Interviewer: A tyrosine sits amid lysines, glutamates and serines on a helical stretch of our target, a DUF4288 domain-containing protein from a Bacteroidota bacterium. The binder is a nanobody, numbered sequentially along its chain.

The target sequence is: MNWYLVKLVFSIDVSESTVKAEFDEQFRLIKASNEEEAYYKAKSLGKSLQSSFYNTNNKLVNWRFIDASELNLINELSDGVEIFSNTVETKEKESFINSVLQKAMGIQAKNLSFY

The starting nanobody is: QVQLQESGGGLVQAGGSLRLSCAVSGITVSSYVMYWYRQAPGKQRELVAIIFTSGSTDYADSAKGRFTISRDNTKNTVYLQMDNLKPEDTAVYYCNADKLYAEYWGQGTQVTVSS

Modelled complex:
Amino acid sequence: MNWYLVKLVFSIDVSESTVKAEFDEQFRLIKASNEEEAYYKAKSLGKSLQSSFYNTNNKLVNWRFIDASELNLINELSDGVEIFSNTVETKEKESFINSVLQKAMGIQAKNLSFY
Amino acid sequence: QVQLQESGGGLVQAGGSLRLSCAVSGITVSSYVMYWYRQAPGKQRELVAIIFTSGSTDYADSAKGRFTISRDNTKNTVYLQMDNLKPEDTAVYYCNADKLYAEYWGQGTQVTVSS
């Protein structure tokens, strides 16, 4: 039995109108004997997590499972082990860097709030 | 024409047993990952059991040790043996077949466990 890191992707559909499409990406751990079993086990989990409800504006919200888009074997857990890696290409280099720094500032602000 | 037809549901006293059947036509069950799901009124549909194309099986924690998924390739049928039934097992049980972009669902069979 092996551990796998999987990414489940959901579409968040709101009835009557959407100006922007919304998606939810989740990482989950799956225990399976091989990649095929991990993938189909991840799909079954995603199908089980689908839901519908009315939001505070009385609009129907539908979380629809799309598929598992990432599947990575986790060989071991050790300090510094790579669990996931993603390469991004962009023509807007400084915008990307600033976005990363803003997220890092958010982490620092959270830690400072403990003091 | 792909059809999944569940049968074997009914009313049973707590501690009793039932065997559900999913008779399949239009596809070969051994070529698909086969699932049992269940849904109680007002609850989300949840995974119960998986049988992979290899014949390996997996179970939700609530089903482990009490339920057994199996398939008969000569009858093209999937089974769920449910033992030591509890009132919380009361639900509609669904058979599901999945292979890459082809997914099929049965109509469901009601299981009612009285105390």

How do they meet?

Designer: That tyrosine, the target's Tyr40, lies against the binder's Val33 and Asp98. Nearby, the binder's Asp58, Asp98 and Glu103 form salt bridges with target lysines. All structures and binding effects here are computed from modelled interfaces, not measured.

Interviewer: True or false: changing the binder's threonine 53 and aspartate 98 both to serine loosens predicted binding.

Designer: True. In CDR3, Asp98 pairs with the target's Lys43 and Lys47, while Thr53 in CDR2 only grazes the target's Glu36. The variant has no reliable pose. Losing the charge is a plausible cause, though the changes come together.

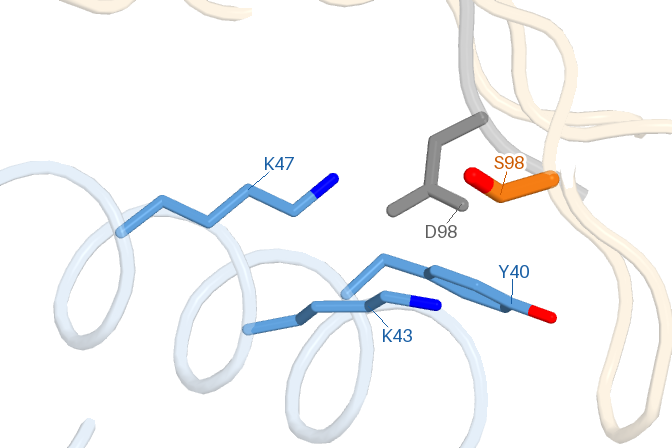
Aspartate 98 to serine, with the old side chain gray, the new one orange, and target Tyr40, Lys43 and Lys47 blue. Here and below, any dashes link polar atoms that lie close in one sampled model; the text goes by what most predictions agree on, which may be fewer bonds.

Interviewer: Give a verdict on valine 33 to leucine: tighter, looser or the same?

Designer: Looser, by prediction. Val33 in CDR1 rests against the target's Tyr40. The variant cannot be placed confidently, so I can only infer that leucine is too long.

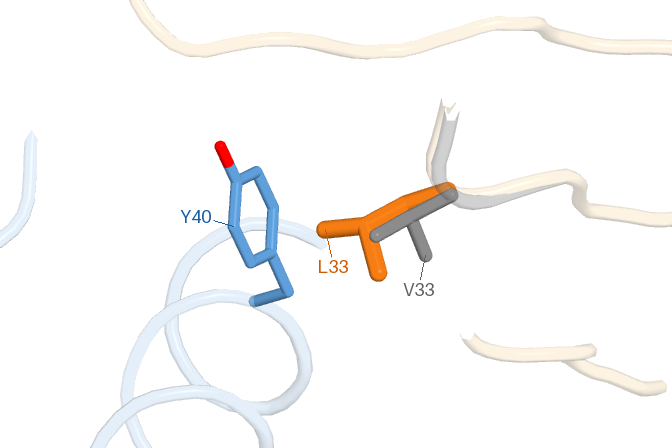
Valine 33 to leucine, overlaid on the earlier pose beside target Tyr40.

Interviewer: Does changing valine 33 and asparagine 96 both to tryptophan strengthen or weaken the complex?

Designer: It weakens the modelled complex. Large rings replace the valine on the target's Tyr40 and a CDR3 asparagine that hydrogen-bonds to its Lys47. Crowding is possible, but the new arrangement is uncertain.

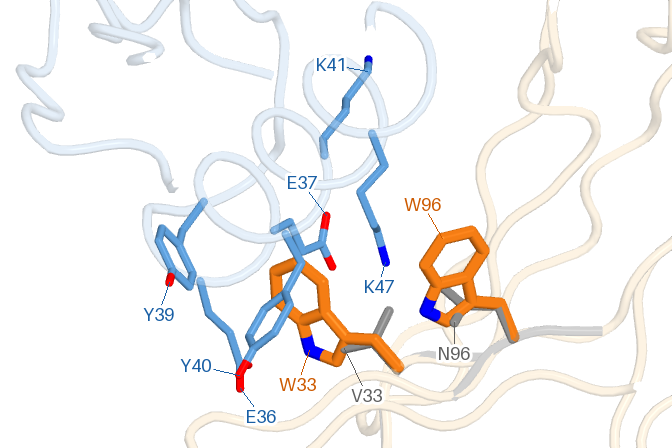
Valine 33 and asparagine 96 to tryptophan, overlaid on the earlier pose near target Tyr40 and Lys47.

Interviewer: True or false: phenylalanine 52 to isoleucine with leucine 100 to phenylalanine loosens binding.

Designer: True, as predicted. Originally, Phe52 in CDR2 lies against the target's Glu37, and the backbone of Leu100 in CDR3 hydrogen-bonds to its Tyr40. No dependable pose emerges, and neither change can be singled out.

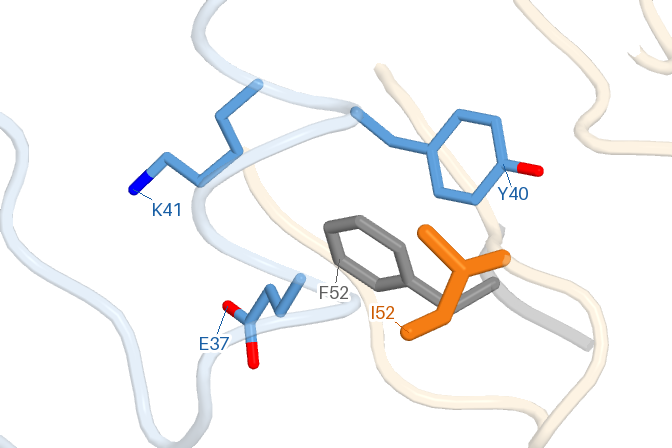
Phenylalanine 52 to isoleucine, near target Glu37, Tyr40 and Lys41.

Interviewer: Your verdict on valine 33 to leucine with aspartate 58 to tryptophan?

Designer: Looser in the prediction, with no trustworthy placement. Leucine already fares worse alone, and tryptophan cannot replace the salt bridge from Asp58 in CDR2 to the target's Lys41.

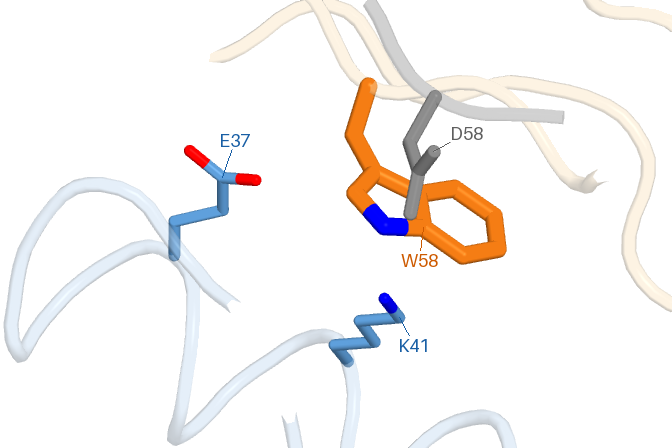
Aspartate 58 to tryptophan, near target Glu37 and Lys41.

Interviewer: Does tyrosine 35 to phenylalanine with aspartate 98 to tryptophan strengthen or weaken the complex?

Designer: It is expected to weaken it. Tyr35 in CDR1 touches the target's Ser44 and hydrogen-bonds to the backbone of its Tyr40. The changes remove both the tyrosine hydroxyl and the Asp98 charge, and the pose is unresolved.

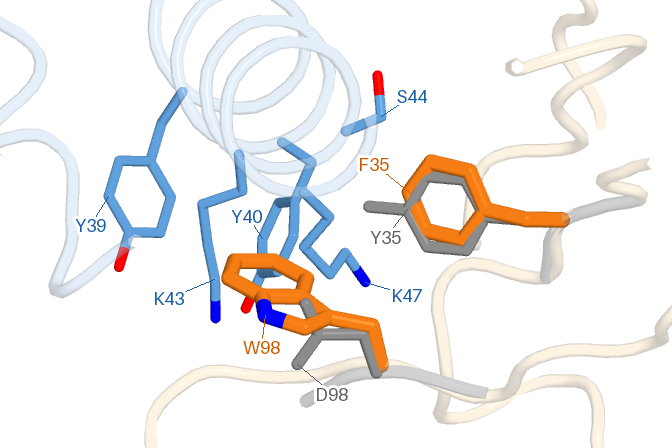
Tyrosine 35 to phenylalanine and aspartate 98 to tryptophan, overlaid on the earlier pose near target Tyr40, Lys43, Ser44 and Lys47.

Interviewer: True or false: the leucine 100 to glycine variant binds less tightly than the starting design.

Designer: False; it is predicted to bind more tightly and becomes the running best. The backbone hydrogen bond to the target's Tyr40 survives, and the binder's framework Tyr37 gains contact with target Lys47. Glycine's flexibility may help the loop settle.

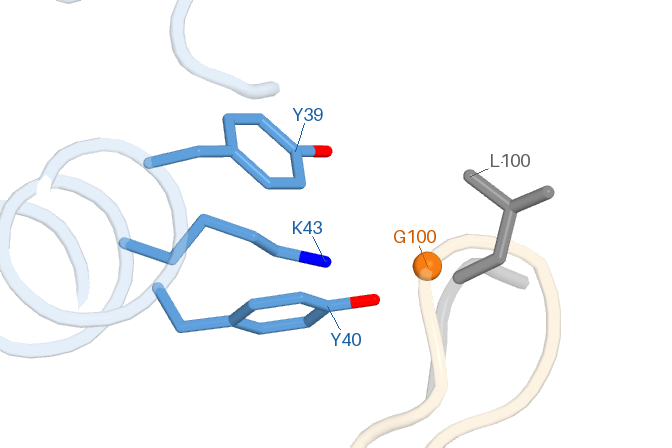
Leucine 100 to glycine, near target Tyr39, Tyr40 and Lys43.

Interviewer: Tighter, looser or the same for phenylalanine 52 to tyrosine with glutamate 103 to aspartate?

Designer: Tighter, as computed, and both carry forward. Tyr52 keeps the contact with the target's Glu37 and also reaches its Tyr40. In CDR3, the shorter Asp103 retains the salt bridge to target Lys47 but stops packing against it. The binder's Ser56 loses its hydrogen bond to Glu37. Either change could supply the gain.

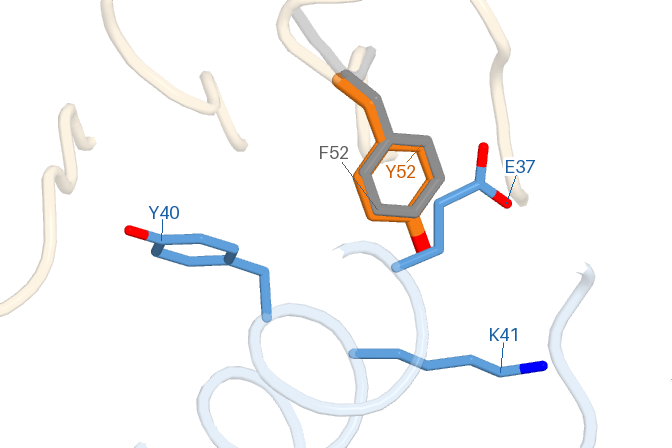
Phenylalanine 52 to tyrosine, near target Glu37, Tyr40 and Lys41.

Interviewer: Does tyrosine 35 to arginine strengthen or weaken the complex?

Designer: It greatly weakens predicted binding. Arginine keeps the bond to the target's Tyr40 backbone and adds one to its Ser44, but puts positive charge near its Lys47. The binder also loses Asn96's bond to that lysine and Ile50's contact with target Lys41. Repulsion probably outweighs the added bond.

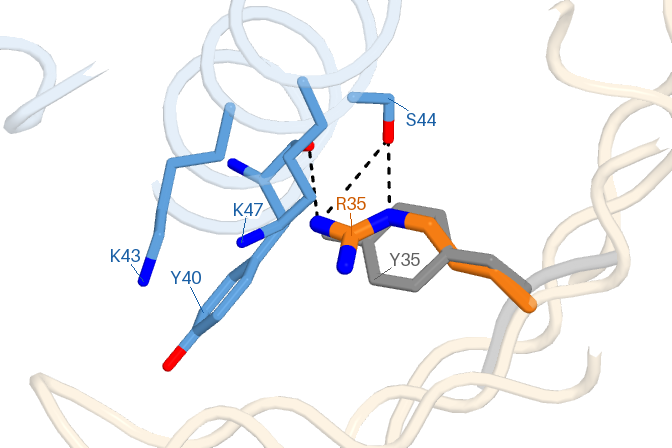
Tyrosine 35 to arginine, near target Tyr40, Ser44 and Lys47.

Interviewer: True or false: tyrosine 35 to asparagine with threonine 53 to lysine loosens binding.

Designer: False; modelled binding tightens, and both join the running best. Asn35 gives up the target's Tyr40 and hydrogen-bonds to its Ser44. Lys53 makes a salt bridge with target Glu36, where threonine by now has a hydrogen bond. Elsewhere, the binder's Ser54 gains a bond to target Glu37, while its Tyr52 leaves target Tyr40. The credit cannot be divided.

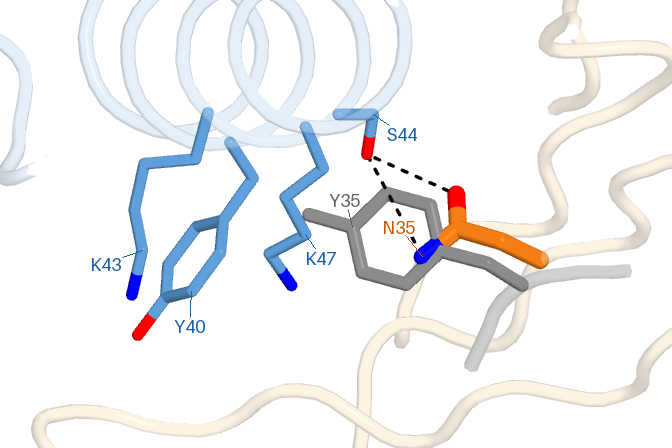
Tyrosine 35 to asparagine, near target Tyr40, Ser44 and Lys47.

Interviewer: Give a verdict on lysine 99 to leucine with aspartate 103 to glutamine.

Designer: Far looser by prediction, without a convincing pose. Lys99 in CDR3 merely brushes the target's Tyr40, whereas Asp103 pairs with its Lys47. Neutral glutamine cannot form that salt bridge, though leucine may also contribute.

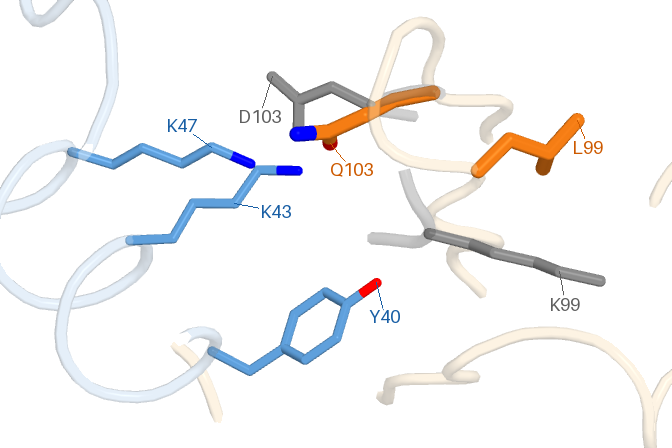
Lysine 99 to leucine and aspartate 103 to glutamine, near target Tyr40, Lys43 and Lys47.

Interviewer: Does aspartate 98 to arginine strengthen or weaken the complex?

Designer: It weakens the computed complex severely, leaving its geometry uncertain. An acid bridging the target's Lys43 and Lys47 becomes positive, so attraction presumably turns into repulsion.

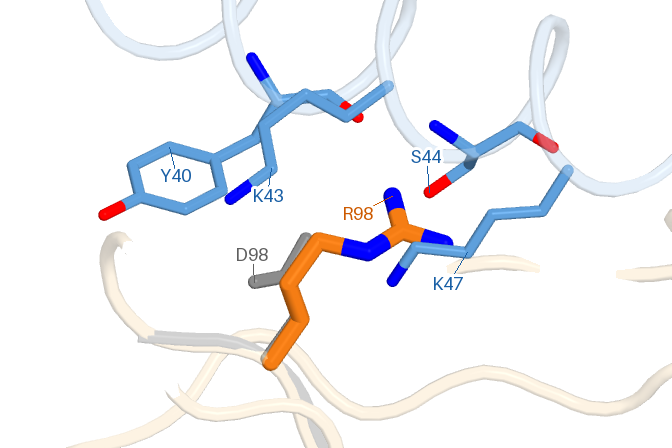
Aspartate 98 to arginine, overlaid on the earlier pose near target Tyr40, Lys43 and Lys47.

Interviewer: True or false: the tyrosine 52 to leucine variant binds less tightly than the running best.

Designer: True, and the predicted loss is large. Both side chains lie against the target's Glu37, so the contacts don't explain it. Perhaps a flat ring fits better than a branched chain.

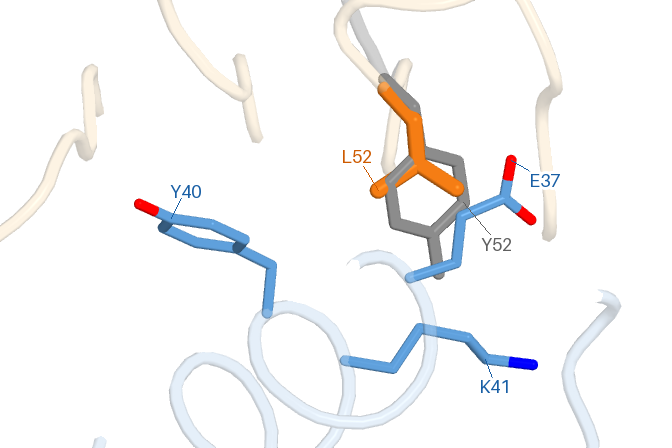
Tyrosine 52 to leucine, near target Glu37, Tyr40 and Lys41.

Interviewer: Your verdict on isoleucine 50 to valine with aspartate 98 to tyrosine?

Designer: Much looser, as modelled, with no settled placement. Valine shortens a CDR2 side chain that touches the target's Lys41 and Ser44, and tyrosine removes the charge facing its Lys43 and Lys47. Both could hurt.

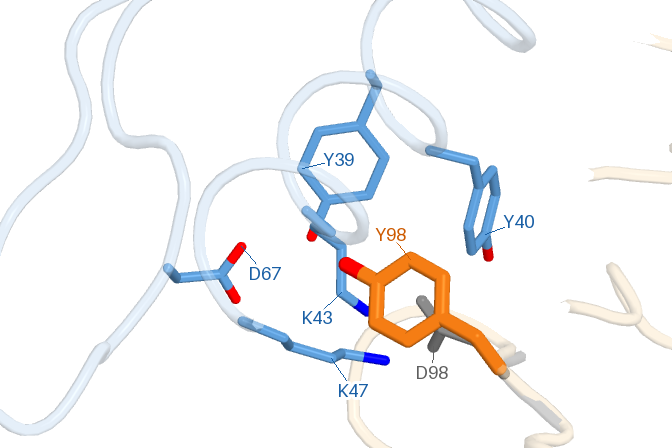
Aspartate 98 to tyrosine, overlaid on the earlier pose near target Tyr40, Lys43 and Lys47.

Interviewer: Does tyrosine 52 to phenylalanine with lysine 53 to threonine strengthen or weaken the complex?

Designer: Neither; predicted binding is about equal, and the running best stays. Phenylalanine still meets the target's Glu37. The salt bridge to its Glu36 disappears, as does the bond from binder Asn96 to target Lys47. The hydroxyl and the added charge seem dispensable, unless the changes offset each other.

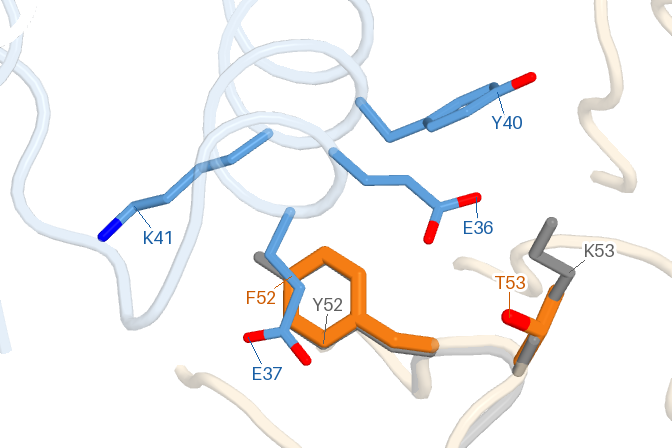
Tyrosine 52 to phenylalanine and lysine 53 to threonine, near target Glu36 and Glu37.

Interviewer: True or false: aspartate 58 to histidine with aspartate 98 to tyrosine loosens binding.

Designer: True, by a wide predicted margin. These acids pair with the target's Lys41, Lys43 and Lys47. Losing them probably matters, although the variant's own contacts cannot be read reliably.

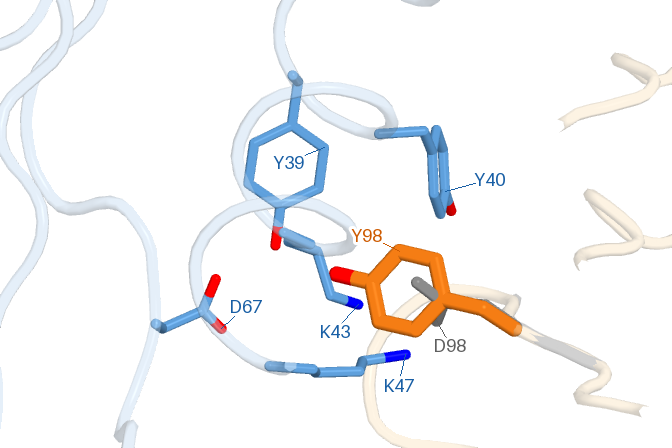
Aspartate 98 to tyrosine, overlaid on the earlier pose beside target Tyr40, Lys43 and Lys47.

Interviewer: Tighter, looser or the same for asparagine 35 to aspartate with lysine 99 to leucine?

Designer: Looser, in the prediction. Asp35 keeps the bond to the target's Ser44 but gains no salt bridge. Leu99 makes no lasting contact, and neighbouring Gly100 loses its backbone bond to target Tyr40. Either change could be responsible.

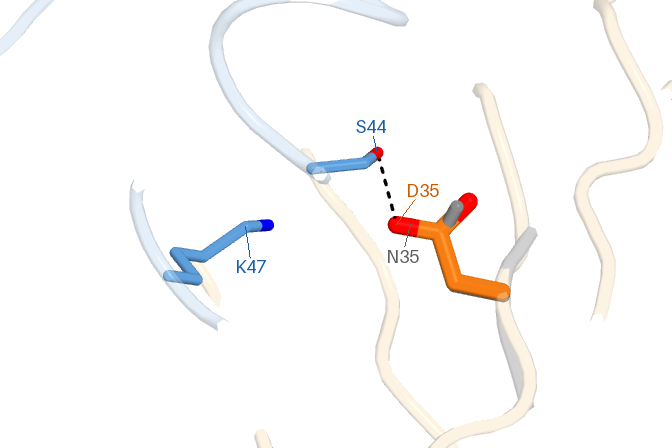
Asparagine 35 to aspartate, near target Ser44 and Lys47.

Interviewer: Which design comes out best overall?

Designer: The one carrying Asn35, Tyr52, Lys53, Gly100 and Asp103. It is predicted to bind far better than the start, with moderate confidence in its interface.

Its sequence is: QVQLQESGGGLVQAGGSLRLSCAVSGITVSSYVMNWYRQAPGKQRELVAIIYKSGSTDYADSAKGRFTISRDNTKNTVYLQMDNLKPEDTAVYYCNADKGYADYWGQGTQVTVSS

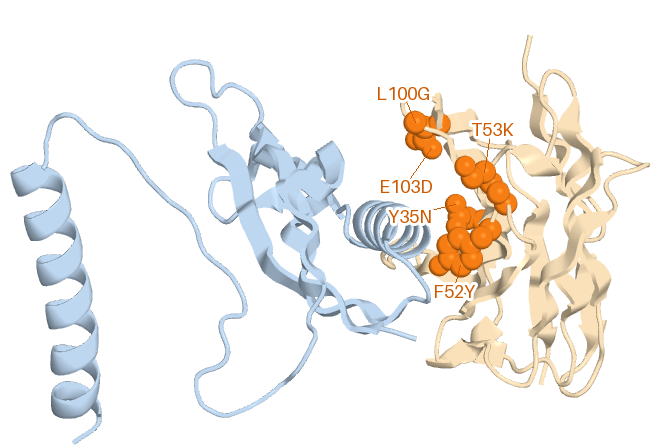
The final complex, with the target pale blue, the binder pale orange and the changed side chains as orange spheres.

Interviewer: What does this target want from a binder?

Designer: The predictions favor acids facing its lysines: binder position 58 for Lys41, 103 for Lys47 and, most clearly, 98 for both Lys43 and Lys47. Beside the target's Tyr40, they favor a compact valine at 33 and glycine at 100, which bonds through its backbone. They also prefer an aromatic ring at 52 against target Glu37. A neutral asparagine at 35 suits target Ser44, though it is never tested alone, while 53 appears more tolerant. They argue against arginine at 35 or 98, extra bulk at 33, a branched aliphatic chain at 52, and giving up those acids.